Side-chain replacements in a minibinder against the transcriptional regulator NanR

The surface of NanR covered by the binder was mostly helical and largely nonpolar, a stretch of leucine, valine and alanine side chains with charged residues at its margins. The 73-residue minibinder lay across it with two helices and their connecting loop. None of these binders was made or assayed, and all structures and binding effects are predictions.

Target sequence: MLSTSQHLGTRATSGAARAADAMVAGIEADIASGKLGDGSFLPAERELMAEYGVGRGVVREAVARLASRGLVEARPRFRPVVRRPGLDAALGALEGVVGHLLSAQAGVKNLYDTRVFLEAALARNAAINARKEDVATLRSALEMNEAAIPDSQEFYATDVGFHAVLYQITRNPVMPAVHKAFTAWLSPHWMRMPRSPERNRINFLSHREICMAIIDRDPDGAERALLNHLSAAWEYVRGTFDMP

Starting binder sequence: MSEEEMEEAIKNLKNFIEALEEAIDEDEFVMRFVKDPDDKKEIADYIDFADFMIDIASDRIARIKREMERRRQ

Co-folded model of the target and the binder:
Amino acid sequence: MLSTSQHLGTRATSGAARAADAMVAGIEADIASGKLGDGSFLPAERELMAEYGVGRGVVREAVARLASRGLVEARPRFRPVVRRPGLDAALGALEGVVGHLLSAQAGVKNLYDTRVFLEAALARNAAINARKEDVATLRSALEMNEAAIPDSQEFYATDVGFHAVLYQITRNPVMPAVHKAFTAWLSPHWMRMPRSPERNRINFLSHREICMAIIDRDPDGAERALLNHLSAAWEYVRGTFDMP
Amino acid sequence: MSEEEMEEAIKNLKNFIEALEEAIDEDEFVMRFVKDPDDKKEIADYIDFADFMIDIASDRIARIKREMERRRQ
């Protein structure tokens, strides 16, 4: 609770805050409806003062809040420009999640652990929810992976393809995009790893174990097989990053 | 995994959940301004994805906490 000496200032600030709230809501509604079009100028400061019956300070606060939400682009000495957020803004929010993880933590290990975490859950999900057609797709991917054992470049492509099925089973179109992002991140490191038909066969056998657990409707087994597979893969990948 | 490592994992997962919740809030805000039905569906898919990730992260935290309790006994 504020002190008595601050009471007068708090009351005035509360009134100004309510006025700024109302202006922000009104302008947001005009942007949402299209009354204020994307790329148009926001009404001049004096027009807003008159329209909403508020002082210059309230207008400037409201504009700053709209700018912080990305609804207007404010520039010194220029009228703010209306910006209608769209698909790119929504995608940017997801990109912010990835950036938050990388900037706050160890980066490489954290991002790899995020992949392991996600794919273990996807293997579990597949064991529970895969349809007959999903199982057929997974079997086909496994067959292509086996056939590719003698050719490490082909084996890598079919490895990516096997894991991609786990993402596809979710039937959320964001999931294939996430898989593609992890693949793009890991691709240079995979290319630097020692490769051999013997190692490829070991990885194929791991994929087969995951596939069989999914067919058997064993979510714990699928998750465990996936975790074991990717944990083993980390030991080879870790050496390809620039470490002291 | 040591108890210290398990506590750090929980902290990182909670931070991840918080970031996902913020992304959902932003996407719900953006949805208010989007008119194209195809774009609305795509943003809904983003929200559904983030919700799925929150569920997975929450389940992982719960499993770590159960393991920590098991070791303390």

1. The mutant changing arginine 32 to leucine was predicted to bind comparably to the starting design, which remained the running best. In the binder's first helix, Arg32 had formed a salt bridge with target Glu28, whereas leucine only grazed target Ala32. The bridge therefore seemed dispensable.

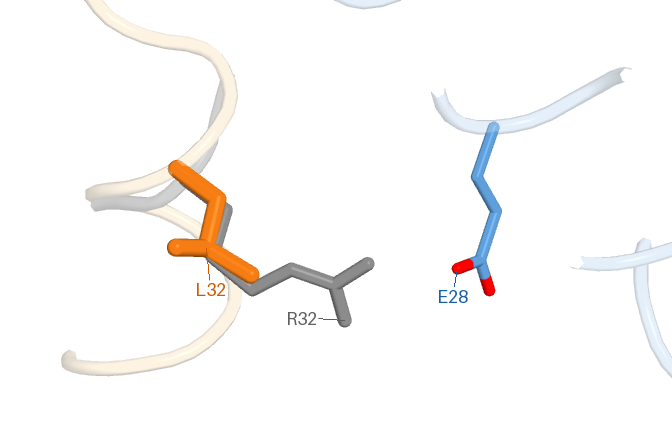
Arginine 32 (gray) to leucine (orange), with target Glu28 in blue. Throughout, dashed lines are the polar contacts of just the one model drawn; some don't hold up in repeat predictions, and the text doesn't count them.

2. With isoleucine 56 changed to valine, predicted affinity was maintained. Both side chains rested against target Phe117 and Ala121 from the second helix, so the extra carbon of isoleucine apparently added little. The replacement was not kept.

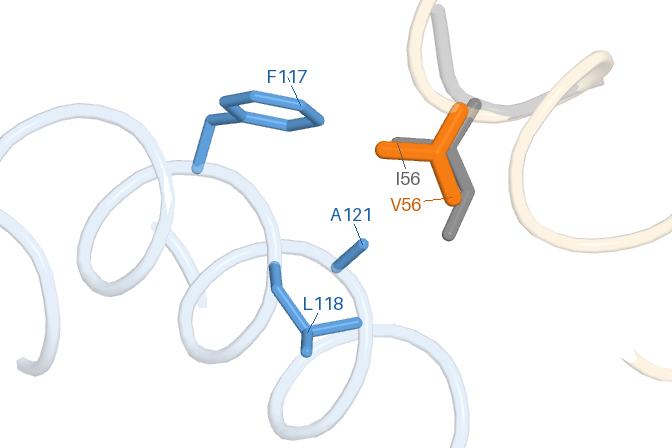
Isoleucine 56 to valine, with target Phe117, Leu118 and Ala121.

3. Against the running best, lysine 35 to leucine was predicted to leave binding essentially unchanged. This loop lysine had hydrogen-bonded to the backbone of target Ser33 while lying near the like-charged Arg84. Leucine merely brushed target Ala32 and Arg84, perhaps trading a lost bond for reduced repulsion. Lysine was retained.

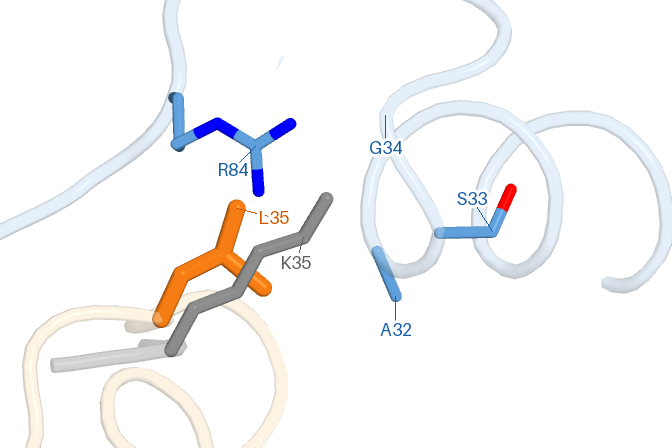
Lysine 35 to leucine, with target Ala32, Ser33, Gly34 and Arg84.

4. The mutant changing arginine 60 to aspartate was a weaker predicted binder than the running best and was discarded. Either residue contacted target Phe117, but elsewhere in the second helix Asp45 lost its backbone hydrogen bond to target Asn172 and its contact with Pro173, and binder Phe49 parted from target Val174. A short carboxylate may have suited the aromatic neighbor less well than arginine did, shifting the helix.

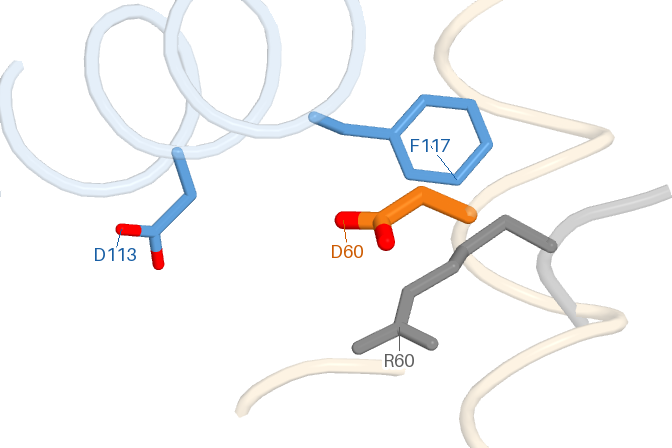
Arginine 60 to aspartate, with target Asp113 and Phe117.

5. On changing valine 30 to isoleucine, computed affinity held about level. The larger first-helix side chain preserved contacts with target Pro85 and Gly86 and also reached Ala89 and Ala90. This wider coverage brought no evident benefit, and valine stayed.

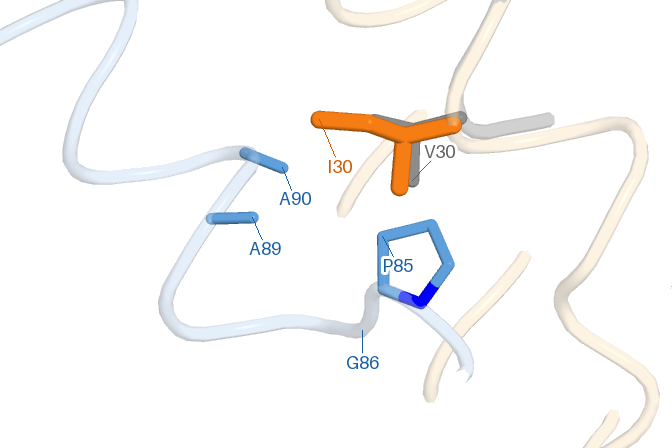
Valine 30 to isoleucine, with target Pro85, Gly86, Ala89 and Ala90.

6. Relative to the running best, phenylalanine 33 to glycine was predicted to give a poorer binder. At the end of the first helix, the ring had nestled among target Glu28, Ile31, Ala32, Leu71 and Pro85; glycine preserved only the backbone hydrogen bond to target Arg84. Binder Phe29 also exchanged target Arg69 for Pro85, and binder Arg32 lost its salt bridge. Emptying this largely nonpolar site probably caused the decline, and the mutant was dropped.

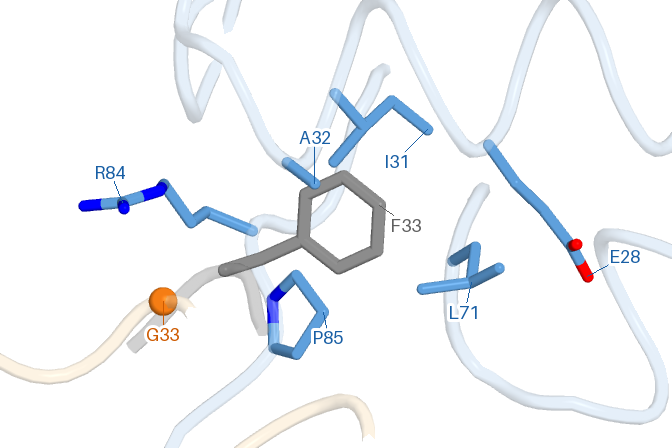
Phenylalanine 33 to glycine, with target Glu28, Ile31, Ala32, Leu71, Arg84 and Pro85.

7. The mutant changing alanine 50 to phenylalanine was predicted to bind more strongly and became the running best. Alanine had made no consistent contact from the second helix, whereas the ring reached target Leu94 and Val97. Binder Phe16 also gained target His100, while binder Ala23 drew away from target Ala93. The improvement plausibly came from filling unused space over a hydrophobic patch.

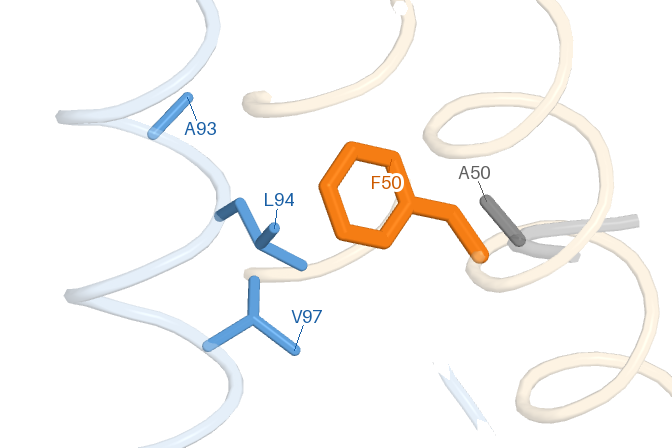
Alanine 50 to phenylalanine, with target Ala93, Leu94 and Val97.

8. With phenylalanine 52 changed to proline, predicted affinity fell sharply. The ring had lain against target Leu122, Asn125 and Met175, but proline found no stable partner. Binder Tyr46 and Phe49 lost target Leu94, binder Asp45 lost its bond to target Asn172, and the first helix acquired contacts with target Asn110, Thr114 and His100. Proline lacks the amide hydrogen needed within a helix, so distortion of the second helix was a likely cause. The replacement was rejected.

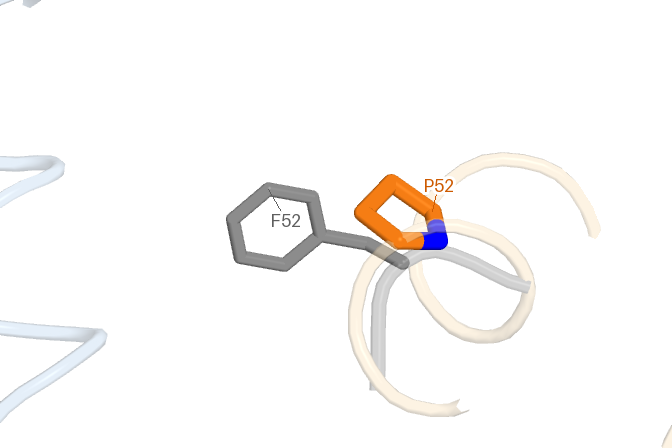
Phenylalanine 52 to proline, with the previous binder superimposed on the new pose and no target residue near enough to draw.

9. Against the running best, glutamate 26 to isoleucine was predicted to yield a better binder, and it was carried forward with Phe50. Both residues met target Ala93 from the first helix, while binder Lys35 moved away from target Arg84 in the mutant. No new contact explained the gain, although a nonpolar side chain should be less costly than a carboxylate to bury against alanine.

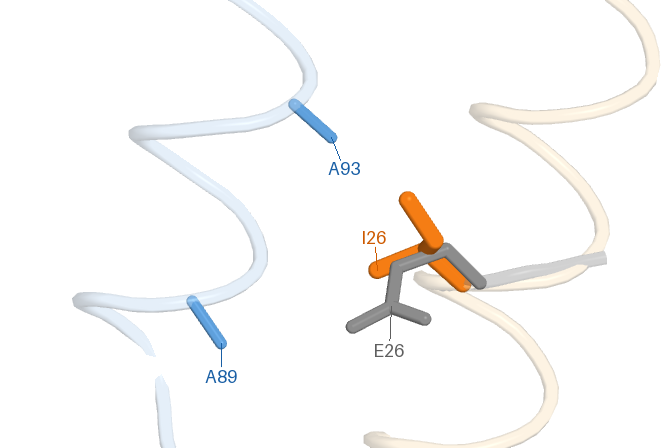
Glutamate 26 to isoleucine, with target Ala89 and Ala93.

10. The mutant changing aspartate 27 to asparagine roughly matched the running best in modelled binding and was not adopted. These similarly sized first-helix residues both sat against target Ala90, suggesting that the charge mattered little. Binder Lys35 returned to the vicinity of target Arg84 without an apparent penalty.

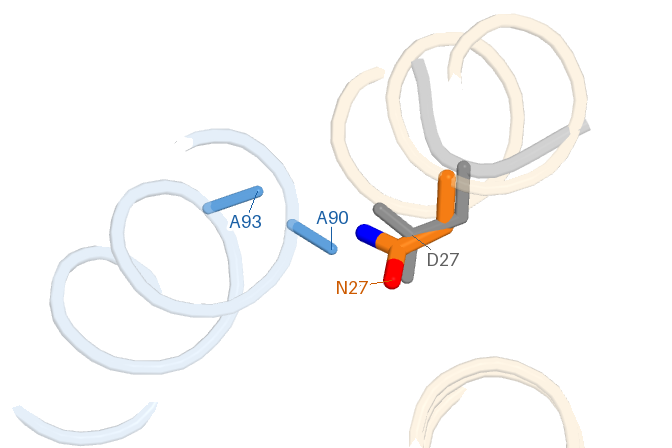
Aspartate 27 to asparagine, with target Ala90 and Ala93.

11. After alanine 23 was changed to glycine, expected affinity stayed much the same. Alanine had only skimmed target Ala93 and Val97 from the first helix, and glycine remained marginally in touch with Ala93. Binder Phe16 lost target Val97, yet the methyl group seemed to contribute little overall. Alanine was kept.

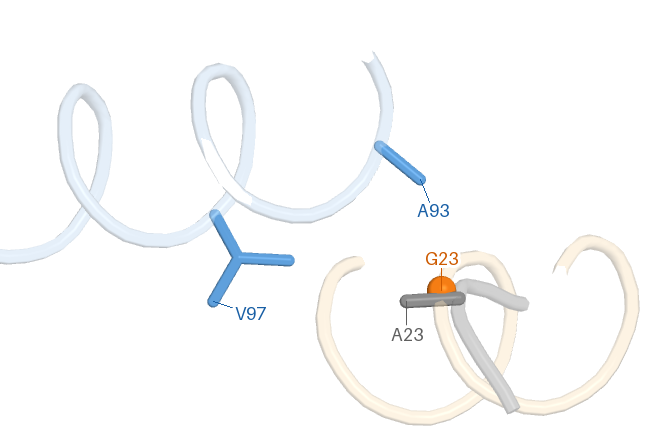
Alanine 23 to glycine, with target Ala93 and Val97.

12. Compared with the running best, phenylalanine 52 to methionine was predicted to make little difference to binding. Methionine gave up target Leu122 and Met175 for Thr170 and Asn172, and binder Asp48 gained a hydrogen bond to that asparagine. Although not retained, this helix-compatible replacement suggested that the proline penalty had arisen more from the backbone than from losing the ring.

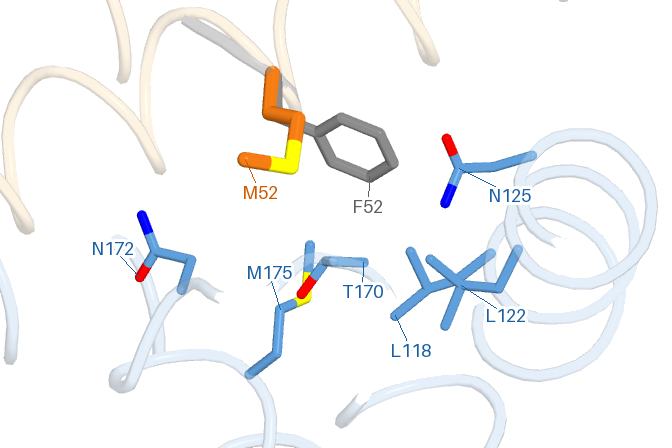
Phenylalanine 52 to methionine, with target Leu118, Leu122, Asn125, Thr170, Asn172 and Met175.

13. The mutant changing isoleucine 26 to phenylalanine was predicted to bind about as well as the running best. The ring contacted target Ala89 in addition to Ala93, and binder Lys35 again approached target Arg84. Nonpolar character appeared to count for more than size here, and isoleucine remained.

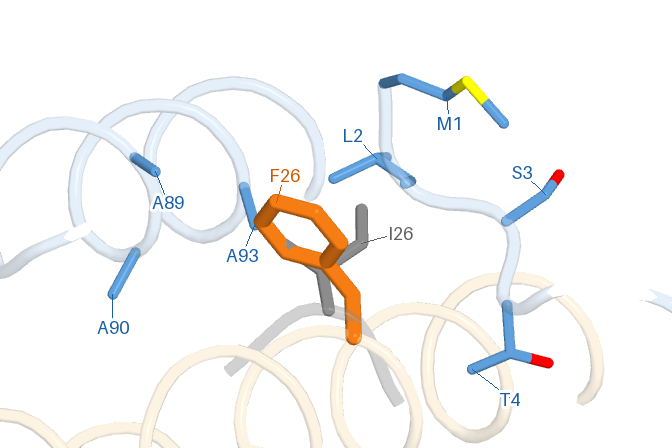
Isoleucine 26 to phenylalanine, with target residues including Ala89, Ala90 and Ala93.

14. With alanine 19 changed to leucine, predicted affinity improved, giving a new running best. Alanine had scarcely reached target Val97 from the first helix, whereas leucine settled against both Val97 and His100. Greater nonpolar burial probably accounted for the gain, which came despite renewed proximity between binder Lys35 and target Arg84.

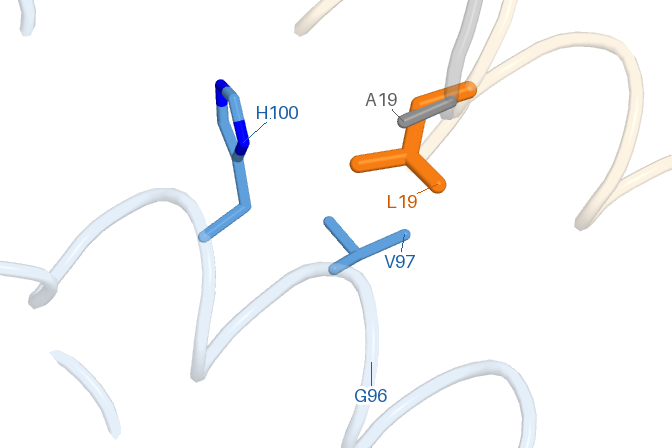
Alanine 19 to leucine, with target Gly96, Val97 and His100.

15. Against the running best, lysine 35 to aspartate was predicted to leave binding about the same, and it was not kept. A salt bridge with target Arg84 replaced the like-charge pairing, but binder Arg32 now lay near target Arg69. These effects may have cancelled, or, as leucine had also suggested, charge at this loop position was of little consequence.

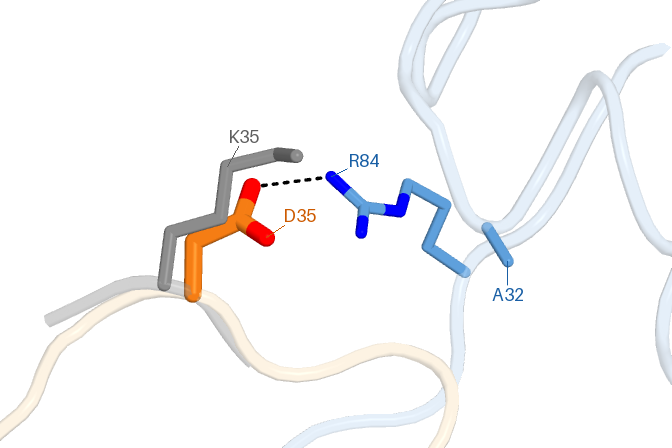
Lysine 35 to aspartate, with target Ala32 and Arg84.

The best design overall was mutant 14, combining alanine 50 to phenylalanine, glutamate 26 to isoleucine and alanine 19 to leucine. It was predicted to bind far better than the starting design, with a confidently modelled interface.

Final binder sequence: MSEEEMEEAIKNLKNFIELLEEAIDIDEFVMRFVKDPDDKKEIADYIDFFDFMIDIASDRIARIKREMERRRQ

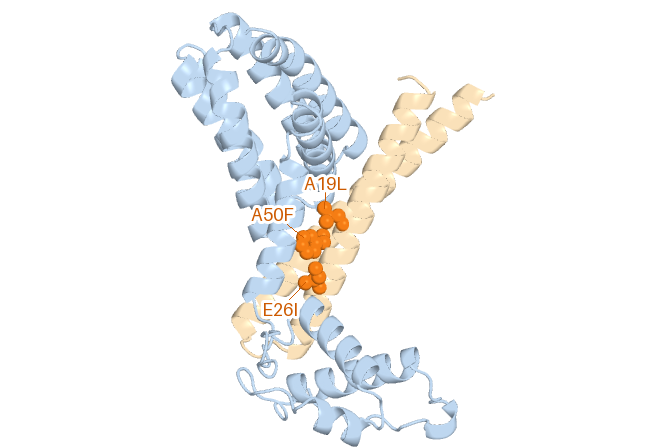
The final complex, with NanR in pale blue, the binder in pale orange and its Leu19, Ile26 and Phe50 side chains as orange spheres.

The predictions favored fuller hydrophobic coverage of the target helix bearing Ala93, Leu94, Val97 and His100. This meant leucine at binder position 19, phenylalanine at 50, and a nonpolar residue, isoleucine or phenylalanine, at 26. They also favored keeping the large ring of Phe33 and arginine over aspartate at 60, while position 52 accepted phenylalanine or methionine, and 56 isoleucine or valine. Binder Phe16, Ile43, Tyr46, Phe49 and Met53 supplied much of the remaining nonpolar interface, although they were never varied. Altering charge at 27, 32 or 35 offered no predicted advantage. The changes to avoid were removing the side chain at 33, placing aspartate at 60 and interrupting the second helix with proline.